Client: The target is a bacterial DUF192 domain-containing protein: MLLVLFLQLEKIEINNKILYVEIADNDQKRTLGLMFRKYLPDSMGMLFIFDSSGIYPFWMKNTYIPLSIAFIDENYKIIDIFDLEPLDETSIFPLKKFRYALEVNRNWFKRNNIKVGDKVKFLFLK

The starting antibody Fv, numbered sequentially along each chain, is: VH: EVKLDETGGGLVQPGRPMKLSCVASGFFFRRYFMNWVRQSPEKGLEWVAQIRTESHNYETYYSDSVKGRFTISRDDSKSSVYLQMNNLRAEDMGIYYCTSQLGSKAYWGQGTLVTVSA VL: DVVMTQTPLSLPVSLGDQASISCRSSQSDVDDDYPPLYHWYLQKPGQSPKLLIYKLLGQFSGVPDRFSGSGSGTDFTLKISRVEAEDLGVYFCSQFTYYLYTFGGGTKLEIK

Backbone model:
């Protein structure tokens, strides 16, 4: 019998705001992302972690929630922010290499006065 | 349907100013960096200027051939980008395209002709 | 300053021929954090340029089967396996880094 594990959230902080994130740190999790979800609480997001700095395309295939995405370099600095349209299969990528990406509800960055250049604290790292 | 519609071109005398406008529709304009690119028989395609988004503090960049004479600006509420061209020269003549790129997609308008003649 | 050099300037073909167009960027150093994005455009008479393919981090994307890209570093080639009438026009390559767009001089693909 397989043991059913509950998904655990990790904690990050940006501009004194706490966000609880699911972690996508392998190909399967990153490919699935927030696909098929109908709802994402404003206190939650998804943090994508890549093995190295690079340019990795993102899209909204099978993704119904209006999202914003922040691309984050290996120094934990936000280098770009885009809005993502539901079901849009256009590949989106920034001009600069990044190590992490953070998806949140549409306008969450704007509502919290979060801009390019801001630092992200990964409170789950030691 | 994505559309970029340039206006404001025409005949202008050397040393005089002209302002180009480009109105966008069919896409979320405020997420896109916007550019002006011009085309002439002598020089082919030549990038002129770029303006970035609100999240990039609307930073602007210019080719050396127009720096100090041209000013790019945008109004996100009108989905529009502008090019103020001062002290026009014969080498500024050509078709001016408003263009944008987001990831795997690139959008170009049909262009507006700028003729510089005495 | 970056210079994009295209060869040949004119490429006369017969329909069904293979065609190859080369582009070289003069940029010898690239900011490691801002990898160059390369484009190939086709401009038909009376039209604006249309994006065919792009290259990012060594990977080509876009376009129908008949178009392919190859090359490494600052040298790259667009290949057309079987030229059709709709492929005729002027091909431009370009490089984009950080903010700077630079265009090649163009290659006219035309009937012999």
């Amino acid at each position: 019998m397989l043991l059913v594990l509950f998904l655990q959230l990790e904690k990050i902080e940006i501009n004194n705001k706490i966000l609880y994130v699911e972690i996508a740190d392998n190909d399967q999790k990153r490919t699935l992302g927030l696909m098929f979800r109908k709802y994402l609480p404003d206190s939650m997001g998804m943090l994508f972690i890549f093995d190295s700095s690079g340019i990795y395309p993102f899209w909204m295939k099978n993704t119904y929630i209006p999202l914003s995405i922040a691309f984050i370099d290996e120094n934990y600095k936000i280098i770009d922010i885009f809005d993502l349209e539901p079901l849009d299969e256009t590949s989106i990528f920034p001009l600069k290499k990044f190590r992490y990406a953070l998806e949140v509800n549409r306008n969450w960055f704007k509502r919290n006065n979060i801009k390019v250049g801001d630092k992200v604290k990964f409170l789950f790292l030691k | 349907e994505v559309k970029l519609d340039e206006t404001g071109g025409g005949l202008v005398q050397p040393g005089r100013p002209m302002k180009l406008s480009c109105v966008a529709s069919g896409f979320f304009f405020r997420r896109y960096f916007m550019n002006w690119v011009r085309q002439s028989p002598e020089k082919g395609l030549e990038w002129v200027a770029q303006i970035r988004t609100e999240s990039h503090n609307y930073e602007t960049y210019y080719s050396d051939s127009v720096k100090g004479r041209f000013t790019i600006s945008r109004d996100d509420s009108k989905s529009s980008v502008y090019l103020q061209m001062n002290n026009l020269r014969a080498e500024d003549m050509g078709i001016y395209y408003c263009t944008s790129q987001l990831g795997s997609k690139a959008y170009w308008g049909q262009g507006t002709l700028v003729t510089v003649s005495a | 300053d970056v210079v994009m050099t295209q060869t040949p300037l004119s490429l006369p073909v017969s329909l069904g021929d293979q065609a190859s167009i080369s582009c070289r960027s003069s940029q010898s150093d690239v900011d490691d954090d801002y990898p160059p994005l390369y484009h190939w455009y086709l401009q038909k008479p009376g039209q604006s340029p249309k994006l065919l393919i792009y290259k990012l981090l060594g990977q080509f994307s876009g376009v129908p089967d008949r178009f392919s890209g190859s090359g490494s570093g600052t040298d790259f080639t667009l290949k057309i396996s079987r030229v059709e009438a709709e492929d005729l026009g002027v091909y431009f390559c370009s490089q984009f880094t950080y903010y700077l767009y630079t265009f090649g001089g163009g290659t006219k693909l035309e009937i012999k």

Consultant: All structures and binding effects here are computed estimates, untested by experiment.

Client: Would heavy-chain p.Ser104Phe tighten or loosen the grip on the target?

Consultant: Loosen it, the predictions say. Ser104, in CDR-H3, makes a backbone-to-backbone hydrogen bond with target Ser91. With the bulky ring there, the complex cannot be placed reliably, so the cause is unclear. The starting sequence remains the working design.

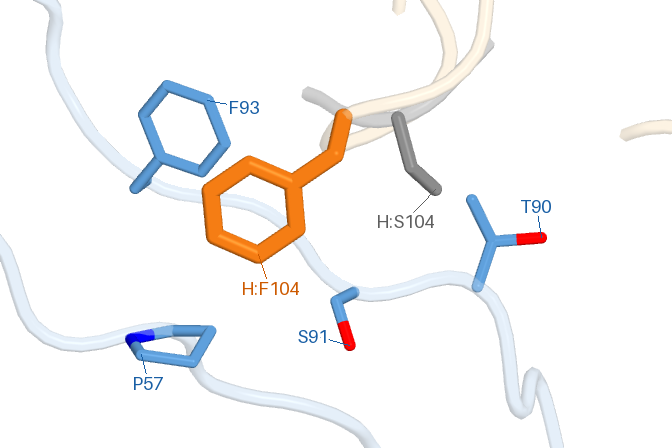
Heavy-chain p.Ser104Phe near target Ser91 and Phe93, with the old side chain gray, the new one orange and target residues blue. The close-ups each come from a single predicted structure, whose polar contacts are dashed; the discussion ignores those that don't recur across predictions.

Client: Do light-chain p.Pro35Thr and p.Leu56Ser leave binding unchanged?

Consultant: No, predicted binding goes down. Pro35 in CDR-L1 rests against target Ile55 and Lys97, and Leu56 in CDR-L2 against target Ile55 and Phe93. Polar replacements may suit this greasy patch poorly, but the new pose is too uncertain to tell. Neither is kept.

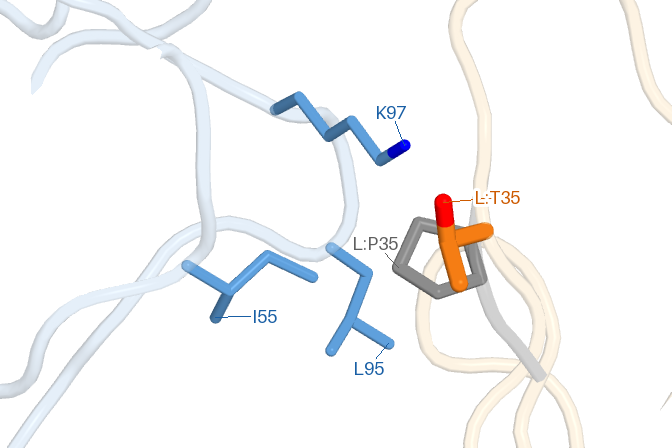
Light-chain p.Pro35Thr near target Ile55, Leu95 and Lys97.

Client: With heavy-chain p.Ser55Pro and p.Asn57Asp, would the complex be more or less stable?

Consultant: More stable, as modeled. In CDR-H2, Ser55 only grazes the target and Asn57 has no lasting contact. Pro55 lies against target Ile81 and bonds backbone to backbone with target Val116, while Asp57 and heavy-chain Glu54 form salt bridges with target Lys115. A stiffer loop and complementary charge may both help. The pair enters the working design.

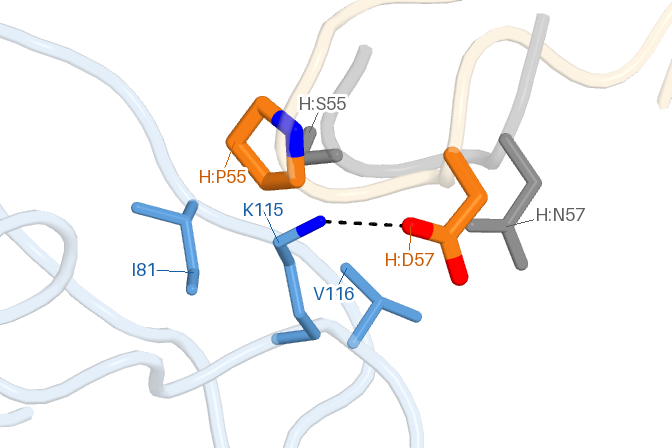
Heavy-chain p.Ser55Pro and p.Asn57Asp with target Ile81, Lys115 and Val116.

Client: Say what heavy-chain p.Phe28Thr, p.Arg30His and p.Ser104Phe, plus light-chain p.Pro35Val, do to the interaction.

Consultant: They are predicted to tighten it, and all are kept. Light-chain Val35 retains proline's contacts and adds a backbone hydrogen bond to target Leu95, plausibly because valine has the amide hydrogen proline lacks. Heavy-chain Phe104 trades the target Ser91 bond for contact with target Phe93, so a change that hurt earlier is acceptable in this setting. In CDR-H1, Thr28 meets target Glu85 more lightly than phenylalanine, and His30, like arginine, just brushes target Asp83. No single change can take the credit.

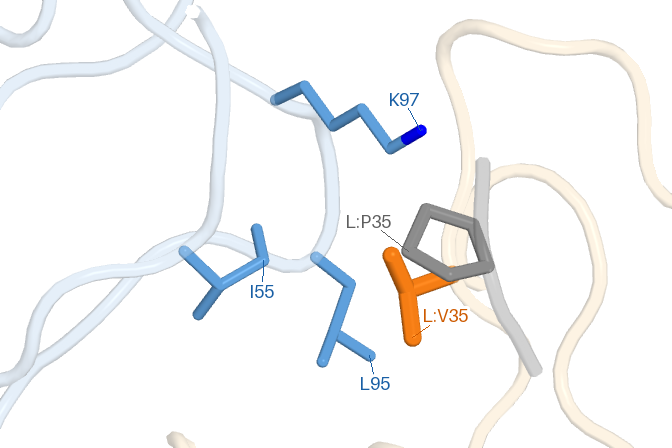
Light-chain p.Pro35Val with target Ile55, Leu95 and Lys97.

Client: Would heavy-chain p.Arg31His and p.Glu54Trp tighten or loosen the grip?

Consultant: Neither, likely, on these predictions. Arg31 hydrogen-bonds to the backbone of target Asp83, and His31 also bonds to that residue. Trp54 gives up glutamate's bonds to target Lys115 but lies along target Lys110 and Lys115. Gains and losses may cancel, and the working design stays as it is.

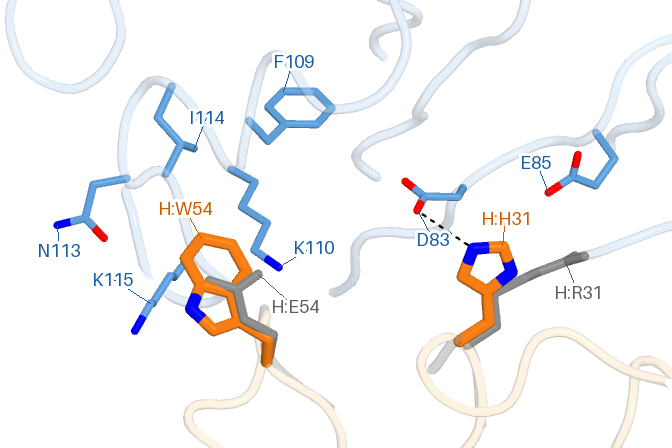
Heavy-chain p.Arg31His and p.Glu54Trp with target Asp83, Lys110 and Lys115.

Client: Do heavy-chain p.Arg31Tyr and p.Glu54Asp leave binding unchanged?

Consultant: No, computed binding goes up, and both carry forward. Where arginine bonded to target Asp83, Tyr31 spreads across target Leu84, Glu85, Asp88, Thr90 and Ile92, hydrogen-bonding to Asp88 and the Glu85 backbone. Asp54 moves the salt bridge from target Lys115 to Lys110, though it sits near like-charged target Asp83. The pose shifts: heavy-chain Thr28 now bonds to target Asp88 and His30 to target Glu85, while Pro55 loses its backbone bond. The new CDR-H1 network probably outweighs the costs.

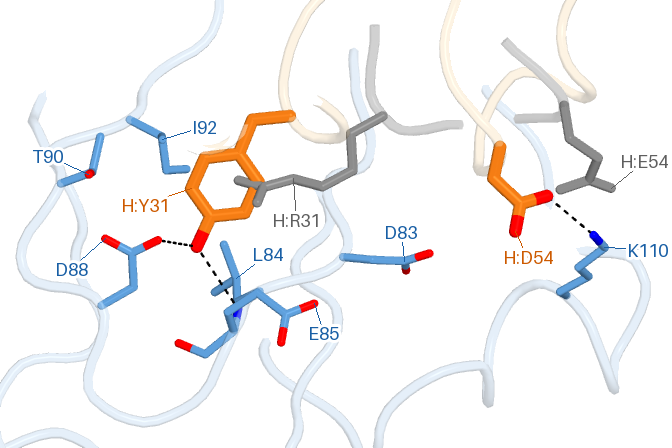
Heavy-chain p.Arg31Tyr and p.Glu54Asp with target Asp83, Glu85, Asp88 and Lys110.

Client: If heavy-chain p.Asp54Tyr went in with light-chain p.Asp33Gly, p.Tyr34Glu and p.Tyr99Asn, would the complex be more or less stable?

Consultant: Less stable, by prediction, so none stays. Heavy-chain Tyr54 touches target Lys110 without the salt bridge. In the light chain, Gly33 escapes like-charged target Asp73 but loses target Lys96, Glu34 still meets that lysine, and Asn99 loses tyrosine's faint contacts. The pose moves and heavy-chain Thr28 and His30 lose their hydrogen bonds, leaving several possible causes.

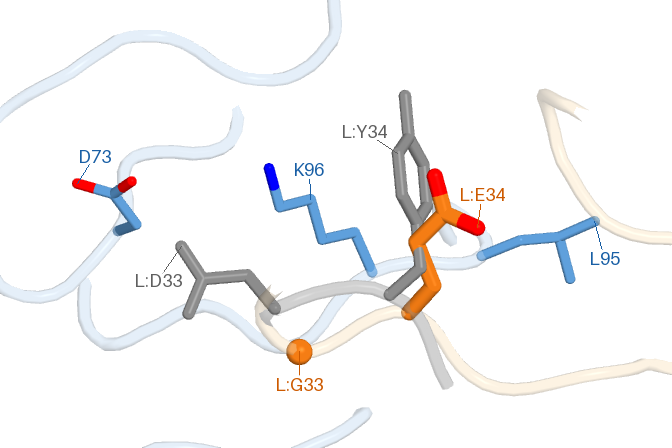
Light-chain p.Asp33Gly and p.Tyr34Glu near target Asp73, Leu95 and Lys96.

Client: Say what heavy-chain p.His56Asn does to the interaction.

Consultant: It loosens the modeled interaction sharply and is dropped. His56 presses against target Asp80 and hydrogen-bonds to it, whereas Asn56 hardly reaches it. Heavy-chain His30 also loses its hold on target Asp83 and Glu85. The ring's reach and shape seem to matter beyond mere polarity.

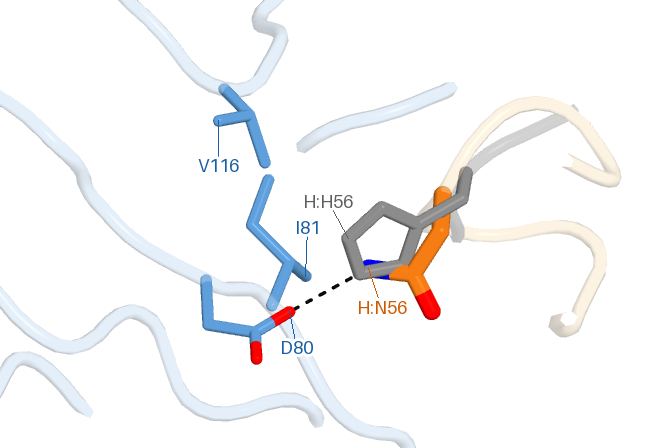
Heavy-chain p.His56Asn with target Asp80, Ile81 and Val116.

Client: Would heavy-chain p.His30Arg, p.Gln101Leu and p.Phe104Leu, with light-chain p.Asp31Asn, tighten or loosen the grip?

Consultant: Loosen it greatly, as computed, so all are discarded. Heavy-chain Arg30 swaps the target Glu85 bond for a salt bridge with target Asp83, but approaches positive target Arg106. The pose shifts, and heavy-chain Thr28 and Tyr31 lose their bonds to target Asp88. Leu104 still meets target Phe93, while Leu101 and light-chain Asn31 make no lasting contact. The disrupted CDR-H1 network is one possible cause.

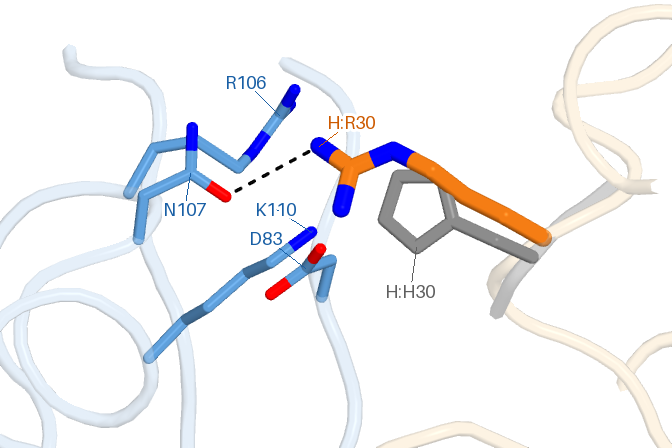
Heavy-chain p.His30Arg near target Asp83 and Arg106, with the old binder overlaid on the new pose.

Client: Do heavy-chain p.His30Tyr and p.Phe104Ser leave binding unchanged?

Consultant: No, predicted binding falls steeply, and neither is kept. Tyr30 leaves target Asp83 and Glu85 to bond with target Asn107, and Ser104 exchanges target Phe93 for the backbone bond to target Ser91. Again the pose moves and heavy-chain Thr28 and Tyr31 release target Asp88. Larger residues at position 30 may unsettle this network, though neither is tested alone.

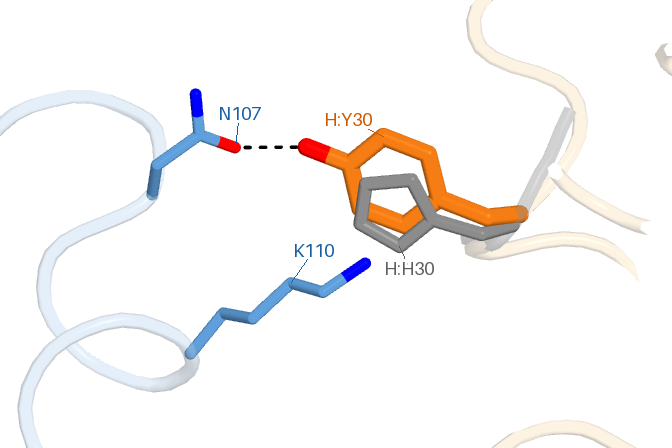
Heavy-chain p.His30Tyr near target Asn107 and Lys110, with the old binder overlaid on the new pose.

Client: With light-chain p.Asp31Asn alone, would the complex be more or less stable?

Consultant: Far less stable in the models, so Asp31 stays. Neither side chain touches the target consistently, and contacts do not explain the drop. Loop shape or longer-range charge might. This change could also account for the loss in the earlier step that includes it.

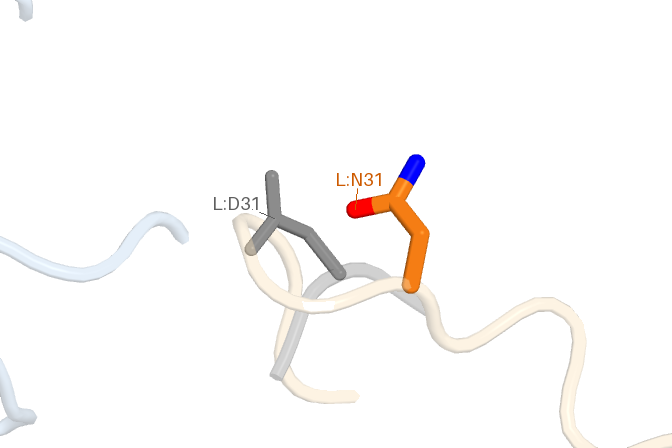
Light-chain p.Asp31Asn, with the old binder overlaid on the new pose and no target residue close enough to draw.

Client: Say what heavy-chain p.Thr28Phe and p.Tyr31Arg do to the interaction.

Consultant: They are expected to loosen it, and are not adopted. Phe28 touches target Glu85 and Asp88 but cannot replace threonine's hydrogen bond. Arg31 forms a salt bridge with target Asp88 and bonds to the target Asp83 backbone, yet lacks tyrosine's broad coverage. Opposite charge apparently does not make up for the lost fit.

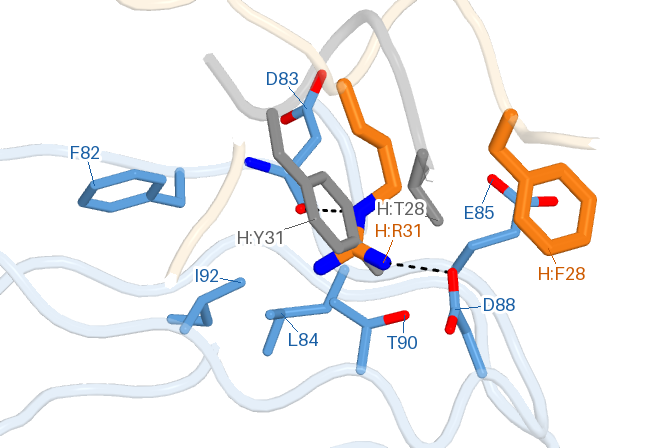
Heavy-chain p.Thr28Phe and p.Tyr31Arg with target Asp83, Glu85, Asp88 and Ile92.

Client: Would heavy-chain p.Thr28Asn tighten or loosen the grip?

Consultant: Loosen it a great deal, by prediction, so Thr28 remains. Asn28 bonds to target Glu85 instead of Asp88, and heavy-chain His30 loses its contacts with target Glu85 and Asp83. Asparagine may be competing for its neighbor's partner.

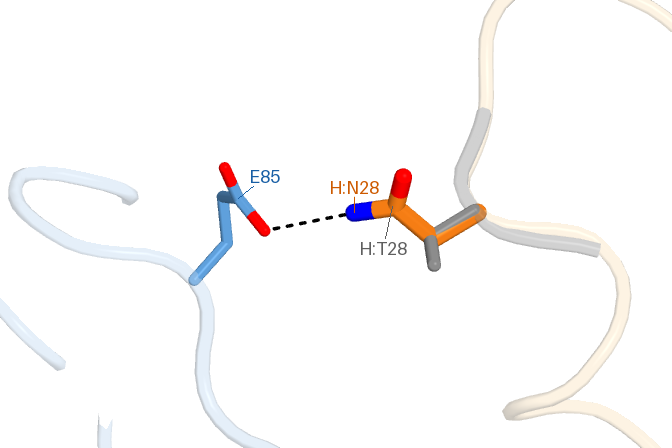
Heavy-chain p.Thr28Asn near target Glu85, with the old binder overlaid on the new pose.

Client: Does heavy-chain p.Asp54Tyr by itself leave binding unchanged?

Consultant: No, modeled binding goes down, and Asp54 stays. Tyrosine removes the like-charge pairing with target Asp83 but reduces the salt bridge with target Lys110 to simple contact. That bridge seems worthwhile in this pose, although tryptophan is tolerated here in an earlier setting, alongside heavy-chain His31.

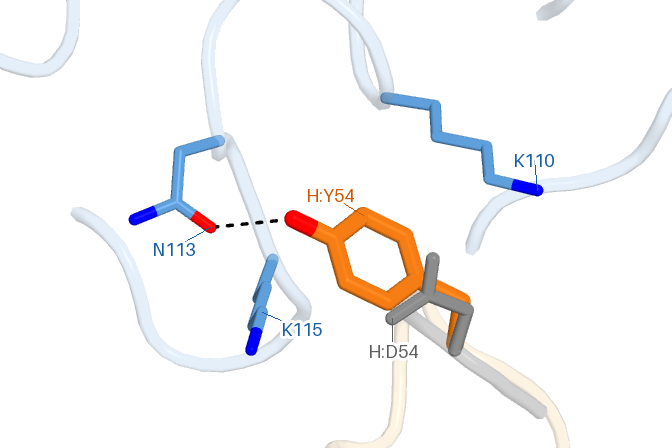
Heavy-chain p.Asp54Tyr near target Lys110 and Lys115, with the old binder overlaid on the new pose.

Client: If light-chain p.Tyr34Trp went in, would the complex be more or less stable?

Consultant: More stable, as predicted, and it joins the working design. Tyr34 lies against target Lys96, while the larger indole also covers target Leu95. Light-chain Tyr99, in CDR-L3, gains hydrogen bonds to target Asp80 and the Leu95 backbone. The benefit probably combines nonpolar burial with a better-seated neighbor.

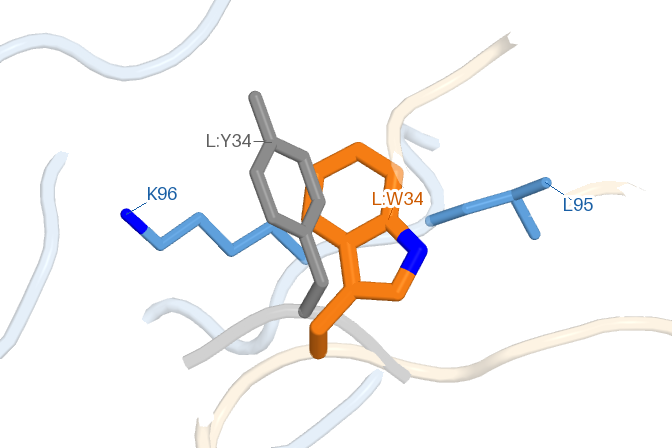
Light-chain p.Tyr34Trp with target Leu95 and Lys96.

Client: Say what light-chain p.Tyr99Ile does to the interaction.

Consultant: It loosens the computed interaction severely and is rejected. Tyr99 touches target Leu95 and bonds to its backbone and to target Asp80. Isoleucine, shorter and without a hydroxyl, keeps none of this. The site appears to need both reach and a polar tip.

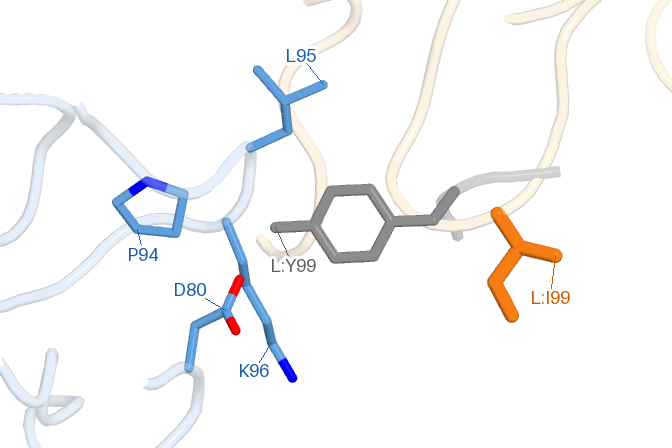
Light-chain p.Tyr99Ile with target Asp80, Pro94 and Leu95.

Client: Would heavy-chain p.Gly103Ser and p.Phe104Val tighten or loosen the grip?

Consultant: Loosen it, the models suggest, so neither is kept. Gly103 only skims target Phe93, whereas Ser103 touches it and bonds to its backbone. Val104 also retains contact with that residue. The contacts do not explain the decline, though losing glycine's flexibility or the aromatic ring might.

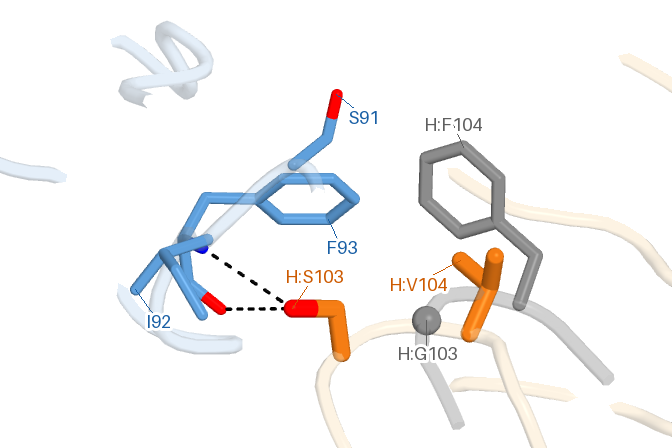
Heavy-chain p.Gly103Ser and p.Phe104Val with target Ser91, Ile92 and Phe93.

Client: Which design comes out best?

Consultant: The working design with heavy-chain p.Phe28Thr, p.Arg30His, p.Arg31Tyr, p.Glu54Asp, p.Ser55Pro, p.Asn57Asp and p.Ser104Phe, and light-chain p.Tyr34Trp and p.Pro35Val. It is predicted to bind far better than the start, with a confidently modeled interface. Its sequence is: VH: EVKLDETGGGLVQPGRPMKLSCVASGFTFHYYFMNWVRQSPEKGLEWVAQIRTDPHDYETYYSDSVKGRFTISRDDSKSSVYLQMNNLRAEDMGIYYCTSQLGFKAYWGQGTLVTVSA VL: DVVMTQTPLSLPVSLGDQASISCRSSQSDVDDDWVPLYHWYLQKPGQSPKLLIYKLLGQFSGVPDRFSGSGSGTDFTLKISRVEAEDLGVYFCSQFTYYLYTFGGGTKLEIK

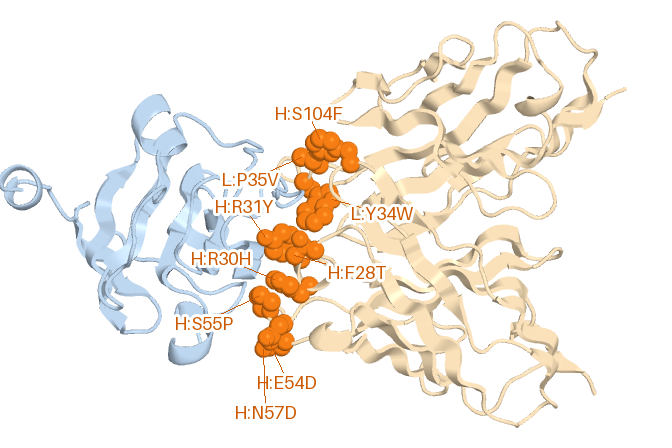
The final complex, with the target pale blue, the binder pale orange and side chains that differ from the start as orange spheres.

Client: What does this target want from a binder?

Consultant: The predictions favor well-placed hydrogen-bonding side chains at its acidic surface: heavy-chain Thr28, His30 and Tyr31 for target Glu85 and Asp88, and heavy-chain His56 and light-chain Tyr99 for target Asp80. They favor acids at heavy-chain 54 and 57, facing target Lys110 and Lys115. Nonpolar surfaces suit the rest: light-chain Trp34 and Val35 around target Leu95, heavy-chain Pro55 at target Ile81 and, depending on context, heavy-chain Phe104 at target Phe93.

They disfavor shrinking heavy-chain His56 or light-chain Tyr99, disturbing the CDR-H1 network even for a new salt bridge, and replacing light-chain Asp31 with asparagine, despite its lack of steady target contact.